# A nanobody against a DUF6922 domain-containing protein

This site on a DUF6922 domain-containing protein mixes aromatic side chains with acidic and basic ones. A binder has to cover the rings without stranding a polar group away from water. The binder here is a 123-residue nanobody, numbered sequentially along its chain rather than by an antibody convention.

Target: MKTNHTIQDLSPHLFWDVDFATLSFEKSKDQIIYKVLEFGLMKDWNIIKDVYGLETIKNISLELRSLDVVTLAFLSNLFQIDKSNFRCYKLRQSNPSFWNY

Starting nanobody: EVQLLESGGGEVQPGGSLRLSCAASGFTVSTSVLSWYRQAPGKQREWVSTITSTGRTFYAESVKGRFTISRDNAKNTLYLQMSSLRAEDTAVYYCAKHVPIDGDPPYYYKRYWGQGTLVTVKP

This is the structural model for those sequences.
């Protein structure tokens, strides 16, 4: 277990829209994973891998409602999971005008 | 309709300077969260810099001290002033707008991208 990270170790540009003091790795898991996947640097990715592990990141990413197409392609390849198994893909297919704004 | 149009790219010698522009329409630059990204041939698009709606600025470590993000509210335009350019800065540069797509407060964001402008730093 290699979880000596603090929230302040994550790149501050990820959280332009929230008070950094309200974030915790435990309670903000979905949001932190989302922000790092979409907007993070390699160092941020390494941090969430250390904190959560790949299995948790995989399971959360499958349920995220929106991911950019490039991010989805990366995750699909990394986890060897077809894009059609991701919630964001299913939502985009069923409501393209809403999610493709 | 949100539109972003980058310009100002070109060829430059190492150590040189360029200013990139991103002309915006369909939204107000001064109240938006805007970013520059770049993509070198064969590489993934990488984040370069962000300016928030309140004017806070952030830079990737690889460009800190060499690049400056700014905006001109009267011209509704985002800028990236690049100096001390290196060969590794060669890329297509894109501006992007972060747009909330759910909730209040929003949780998810979509990026609207420009078409890109090519910067080539000669060896």
């Amino acid at each position: 277990m290699k979880t000596n990270h603090t929230i302040q170790d994550l790149s501050p540009h990820l959280f332009w829209d929230v008070d950094f003091a309200t974030l915790s790795f435990e309670k903000s898991k979905d949001q932190i994973i989302y922000k790092v996947l979409e907007f993070g640097l390699m160092k941020d990715w390494n941090i969430i891998k250390d904190v959560y592990g790949l299995e948790t990141i995989k399971n959360i990413s499958l349920e995220l409602r929106s991911l950019d197409v490039v991010t989805l392609a990366f995750l699909s390849n990394l986890f060897q999971i077809d894009k059609s198994n991701f919630r964001c893909y299913k939502l985009r297919q069923s409501n393209p005008s809403f999610w493709n704004y | 309709e949100v539109q972003l149009l980058e310009s100002g790219g070109g060829e430059v010698q190492p150590g040189g300077s360029l200013r990139l522009s991103c002309a915006a329409s369909g939204f107000t630059v001064s109240t938006s969260v805007l970013s520059w990204y770049r993509q070198a041939p064969g590489k993934q698009r990488e984040w370069v810099s962000t300016i928030t709606s309140t004017g806070r600025t952030f830079y990737a470590e690889s460009v800190k001290g060499r690049f400056t993000i700014s905006r001109d509210n009267a011209k509704n335009t985002l800028y990236l002033q690049m100096s001390s350019l290196r060969a590794e800065d060669t890329a297509v540069y894109y501006c992007a707008k972060h747009v909330p797509i759910d909730g209040d407060p929003p949780y998810y964001y979509k990026r609207y991208w420009g078409q890109g402008t090519l910067v080539t730093v000669k060896p």

All structures and binding effects below are computed, and only experiments could confirm them. Each step mutates the parent sequence, meaning the best design so far, and is compared with it.

## The CDR3 loop

Step 1. Consider Y108→F, at a binder tyrosine that lies against target Y34, L64, R65 and S66 and hydrogen-bonds to the R65 backbone. Predicted binding worsens, and the mutation is dropped. Phenylalanine keeps only the Y34 and L64 contacts, suggesting that the hydroxyl helps anchor this position.

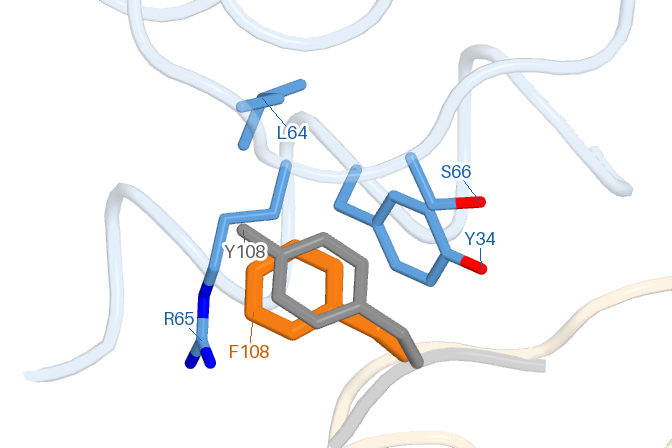
Y108→F near target Y34, L64, R65 and S66, with the old side chain gray, the new one orange and target residues blue. Dashes in these pictures mark polar contacts in a single prediction; a bond that most other predictions lack is treated as absent in the text.

Step 2. Y107→I replaces a tyrosine that touches target D30 and Q31 and hydrogen-bonds to their backbone. Introduced into the parent sequence, it produces a predicted gain in binding and is kept. Isoleucine only grazes target Y34, and binder Y112 leaves target Y101, so the contacts do not explain the gain.

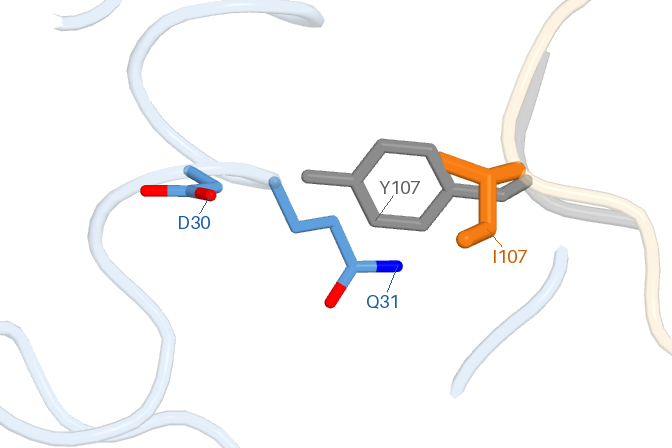
Y107→I beside target D30 and Q31.

Step 3. H98→Y changes a histidine resting on target W16 and F39. From what the model says, it likely enhances binding greatly, and it carries forward. Tyrosine keeps both partners, while binder I101 gains contact with target F98. The larger ring probably covers this aromatic patch better.

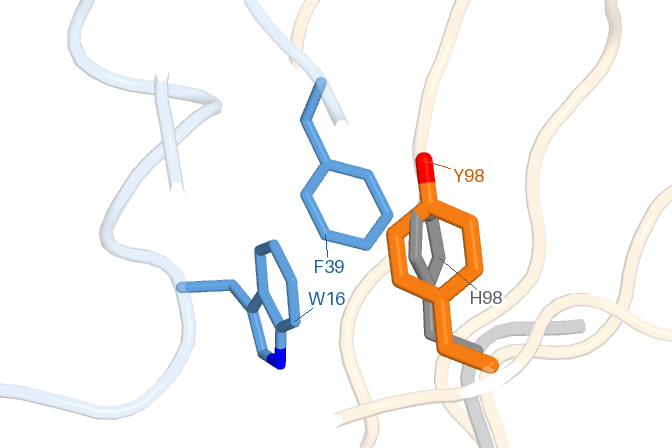
H98→Y beside target W16 and F39.

## CDR2 and the surface around target R65

Step 4. T54→S/F58→Y/Y108→E spans two loops. In CDR2, T54 has no lasting contact and F58 touches target P12 and H13; in CDR3, Y108 still bonds to the target R65 backbone. When introduced into this binder, the set improves predicted binding, and all three mutations stay.

S54 remains free and Y58 keeps the same partners. E108 lies against target Y34, L64 and R65, forms a salt bridge with R65, and hydrogen-bonds to S66 and the backbones of R65 and S66. Binder D104 and P106 also gain contacts. The glutamate's polar network is a plausible contributor, but this step isolates no single mutation.

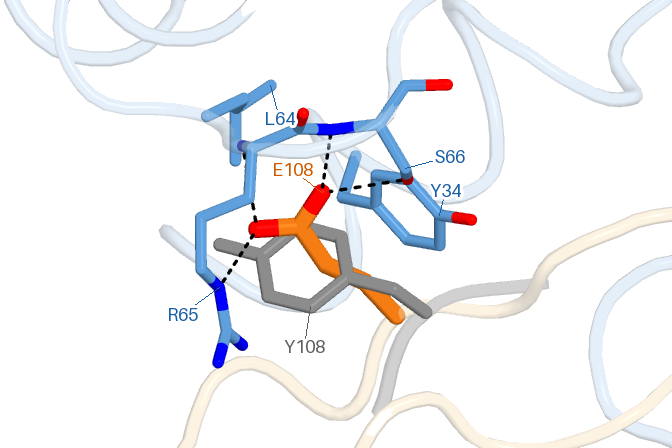
Y108→E among target Y34, L64, R65 and S66.

Step 5. P106→D removes a proline that meets target D30 and Q31 and makes a backbone hydrogen bond to R65. Swapped into the parent sequence, it impairs modelled binding and is discarded. Aspartate merely brushes target D17, and the salt bridge to target R65 passes from binder D102 to D104. Proline's rigidity may help shape the loop.

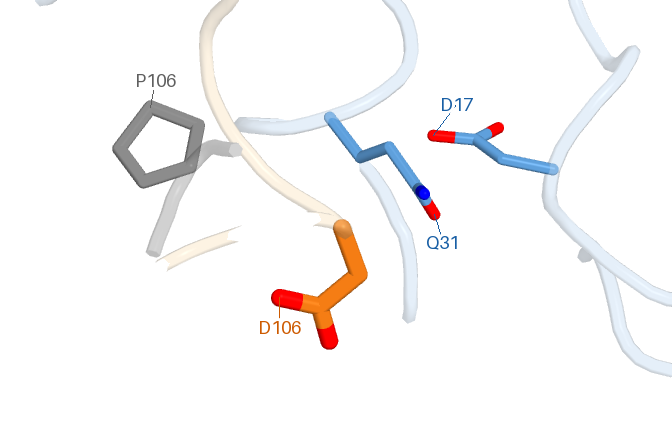
P106→D near target D17 and Q31, with the old binder laid onto the new pose.

Step 6. Let's talk about V33→I/I107→P/E108→P. V33, in CDR1, touches target W16, the I107 backbone bonds to target Q31, and E108 holds target R65 and S66. The combination badly hurts predicted binding. I33 still meets W16, but P107 loses the Q31 bond and P108 makes contact without polar bonds. Adjacent prolines may distort the loop, though the three effects cannot be separated.

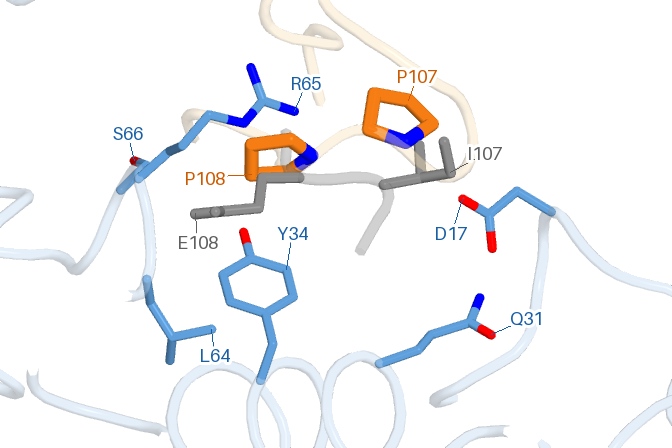
I107→P/E108→P near target D17, Q31, Y34, R65 and S66.

## Around target W16 and F39

Step 7. Consider Y98→R, where the binder's ring covers target W16 and F39. Computed binding worsens sharply. Arginine retains F39, loses W16 and sits close to target K35, so lost aromatic contact and charge repulsion probably both contribute.

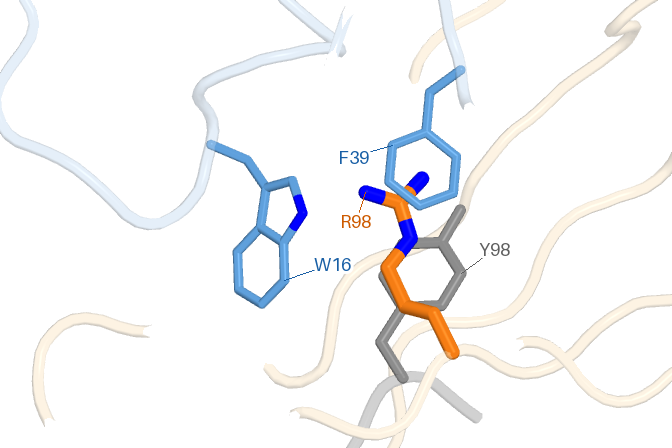
Y98→R beside target W16 and F39.

Step 8. Y109→W enlarges a residue that touches and hydrogen-bonds to target W16 and D17, with backbone bonds to Y34 and S66. In the parent sequence, it produces a predicted loss in binding. Tryptophan reaches target F39 and keeps the D17 and Y34 bonds, but loses those to W16 and S66. Extra surface apparently does not make up for tyrosine's bonding geometry.

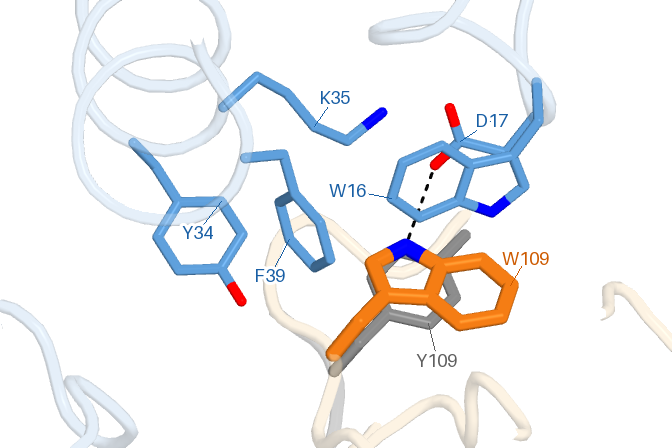
Y109→W among target W16, D17, Y34, K35 and F39.

Step 9. Y98→L/E108→I/R111→E alters the ring on target W16 and F39, the glutamate at target R65, and an arginine that forms salt bridges with target E38 and D68. According to the model, it likely diminishes binding greatly. No reliable placement emerges, so new contacts cannot be read. Facing two acids with another is one possible cause.

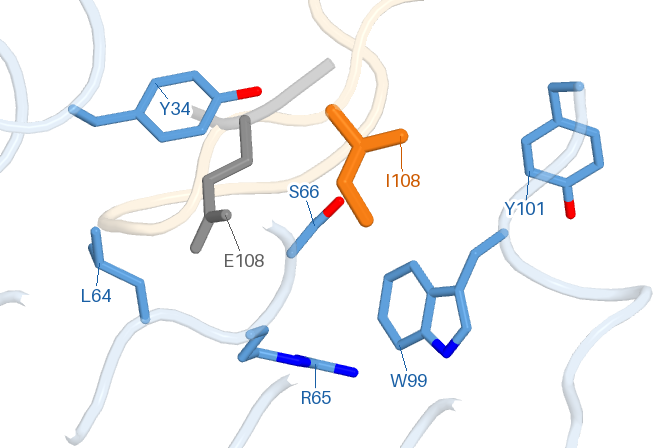
E108→I with target Y34, L64, R65, S66, W99 and Y101.

Step 10. Y98→G/Y109→F/R111→F removes the ring over target W16 and F39, the hydroxyl near target D17, and the charge paired with target E38 and D68. Introduced into this binder, the set severely impairs predicted binding. The complex is too uncertain to interpret, and no single mutation can be blamed.

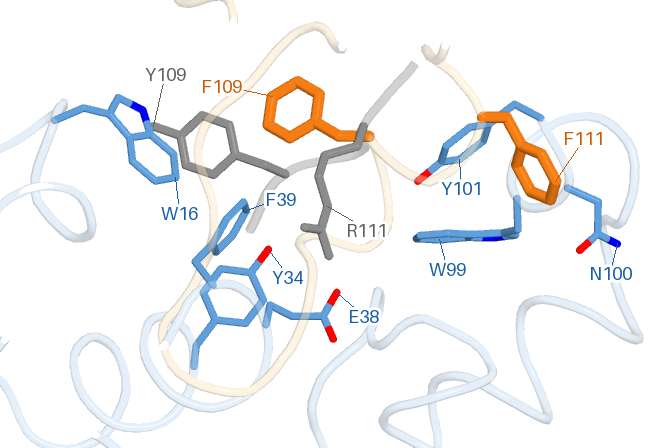
Y109→F/R111→F near target W16, Y34, E38 and F39, with the variant laid onto the earlier design's pose.

Step 11. Y58→P/Y98→R/Y109→N replaces tyrosines touching target P12 and H13, W16 and F39, and W16 and D17, respectively. Swapped into the parent sequence, the change greatly weakens modelled binding, and the binder has no dependable position. Y98→R is costly alone, so the other mutations' shares remain unknown.

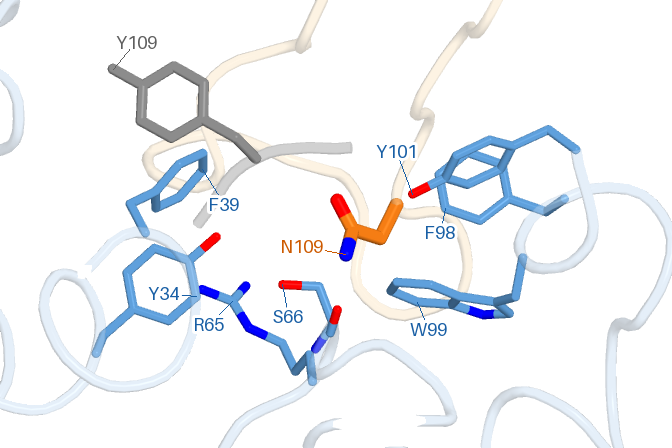
Y109→N near target Y34, F39, R65 and S66, with the variant laid onto the earlier design's pose.

Step 12. Let's turn to Y58→N/Y98→I/K110→L. The tyrosines cover target P12, H13, W16 and F39, while K110 lies against target F98 and Y101 and bonds to the F98 backbone. The set hurts predicted binding severely. N58 has no stable partner, I98 still reaches W16 and F39, and L110 meets target W99 and Y101 without the hydrogen bond. Several losses may add up here.

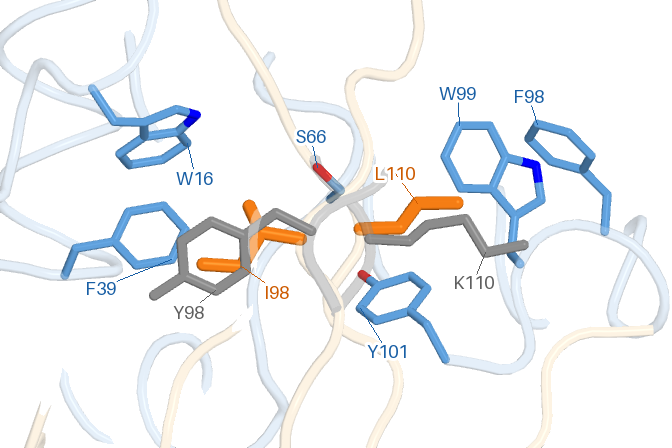
Y98→I/K110→L near target W16, F39, F98, W99 and Y101.

Step 13. Consider Y109→M, at the tyrosine bonded to target W16 and D17. Binding is predicted to be far worse. Methionine keeps contact with W16 and the backbone bond to target Y34, but loses D17 entirely. Since tryptophan costs less, a ring able to hydrogen-bond to D17 seems important.

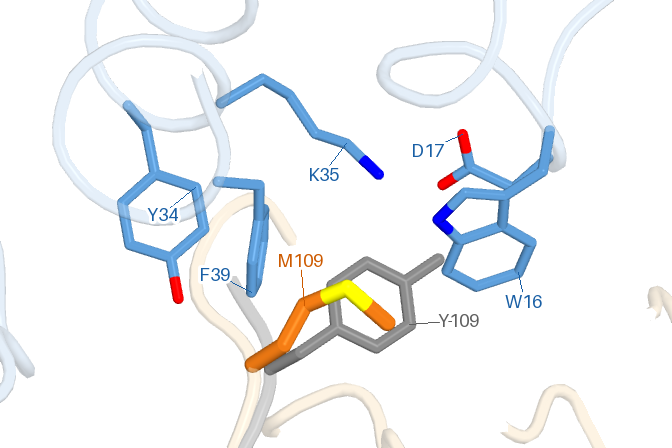
Y109→M among target W16, D17, Y34, K35 and F39.

Step 14. Y98→A trims the side chain on target W16 and F39 to a methyl group. Introduced into the parent sequence, it produces a large computed loss in binding. Alanine reaches only F39, and binder T52 also leaves W16. With no charge added, this points to the ring itself as valuable.

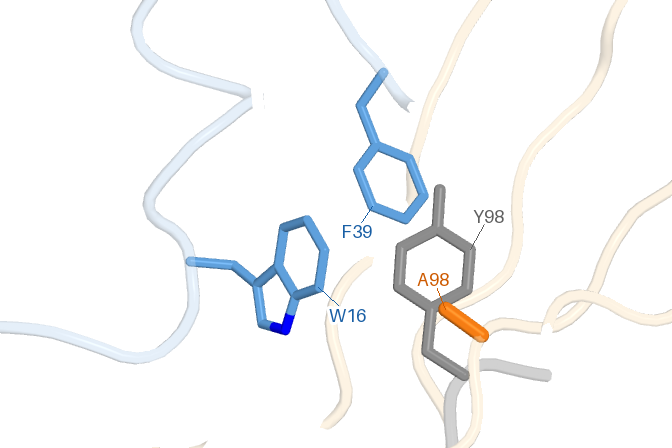
Y98→A beside target W16 and F39.

## CDR3 along target Y34, R65 and W99

Step 15. I107→Q/E108→F/K110→M changes residues bonded to target Q31, R65 and F98, respectively. From what the model says, it likely diminishes binding substantially. Q107 skims target Y34, F108 touches target Y34, L64, R65 and S66 without polar bonds, and M110 meets only target W99. The lost bonds may together explain the decline.

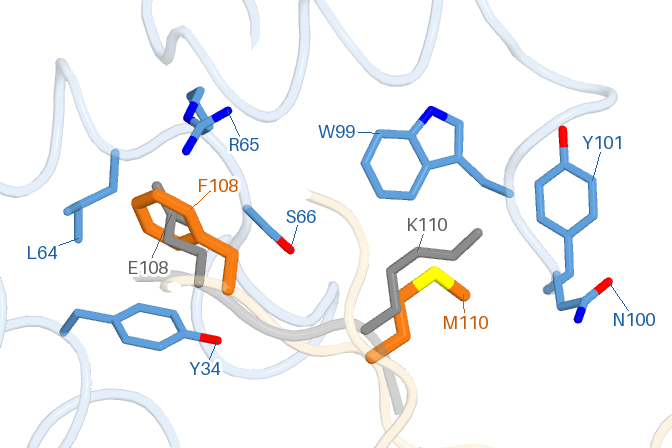
E108→F/K110→M near target Y34, R65, S66, W99 and Y101.

Step 16. Y98→I/D104→Q/Y109→F changes both tyrosines at target W16 and an aspartate whose backbone bonds to target R65. When introduced into this binder, it strongly impairs predicted binding. The binder shifts: I98 has no persistent contact, Q104 hardly reaches R65, and F109 rests on target F39. The two tyrosines may normally help fix its orientation.

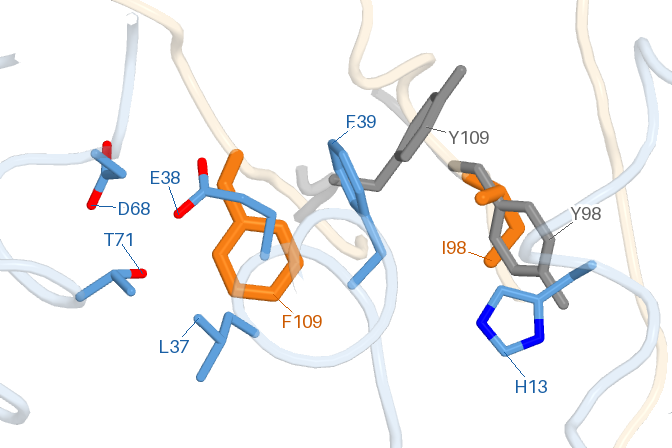
Y98→I/Y109→F near target H13, E38, F39 and D68, with the old binder laid onto the new pose.

Step 17. E108→I removes the carboxylate bonded to target R65 and S66. Swapped into the parent sequence, it impairs computed binding. Isoleucine touches target Y34, R65 and S66 but forms no polar bonds, and binder R111 loses its salt bridge to target E38. As with Y108→F, nonpolar contact alone appears less favorable here.

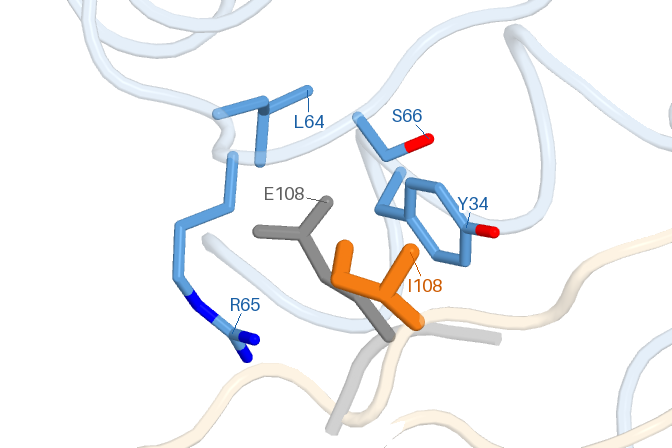
E108→I among target Y34, L64, R65 and S66.

Step 18. Let's look at K110→L, at the lysine lying against target F98 and Y101. It hurts predicted binding. Leucine meets target W99 and Y101 but loses the F98 backbone bond, and binder D104 and P106 lose contacts too. Lysine probably suits this spot by pairing a hydrocarbon stem with a hydrogen-bonding tip.

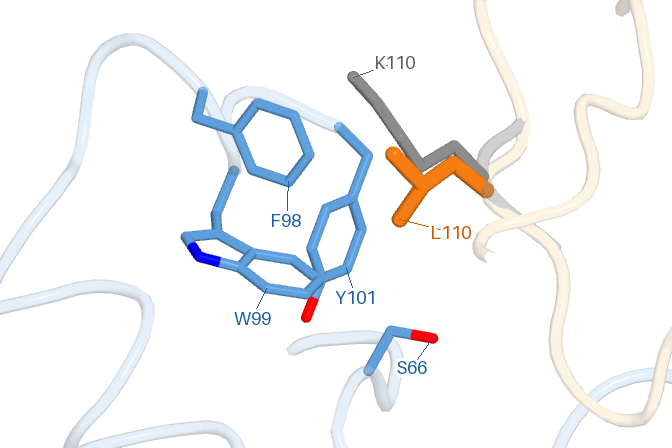
K110→L near target S66, F98, W99 and Y101.

## The whole interface

The best design is the one from step 4. It carries T54→S/F58→Y/H98→Y/Y107→I/Y108→E and is predicted to bind far better than the start, with a confidently modelled interface.

Final nanobody: EVQLLESGGGEVQPGGSLRLSCAASGFTVSTSVLSWYRQAPGKQREWVSTITSSGRTYYAESVKGRFTISRDNAKNTLYLQMSSLRAEDTAVYYCAKYVPIDGDPPIEYKRYWGQGTLVTVKP

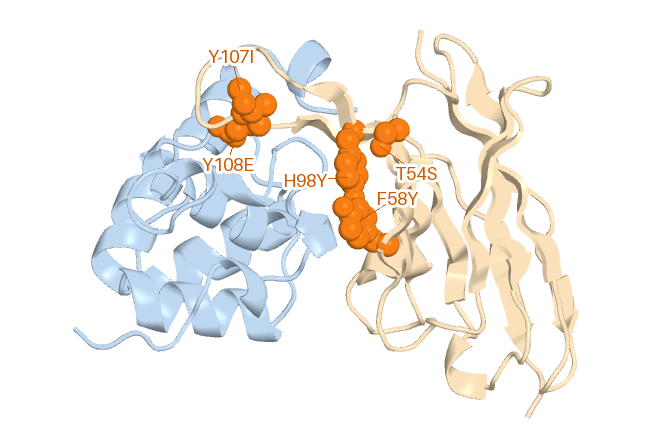
The final complex, with the target pale blue, the binder pale orange and side chains that differ from the start as orange spheres.

The predictions favor an interface carried by CDR3. Binder position 98 does best with a tyrosine ring across target W16 and F39, and 109 with a tyrosine bonding to target W16 and D17. Position 108 prefers a hydrogen-bonding side chain, such as glutamate, facing target R65 and S66. Proline suits 106, lysine suits 110, and isoleucine beats tyrosine at 107 for unclear reasons. Binder R111, paired with target E38 and D68, and an aromatic at 58 also look useful, though both change only in combinations.

The predictions disfavor a small or positive side chain at 98, loss of the ring or its hydrogen bonds at 109, aspartate at 106, and purely hydrophobic replacements at 108 or 110.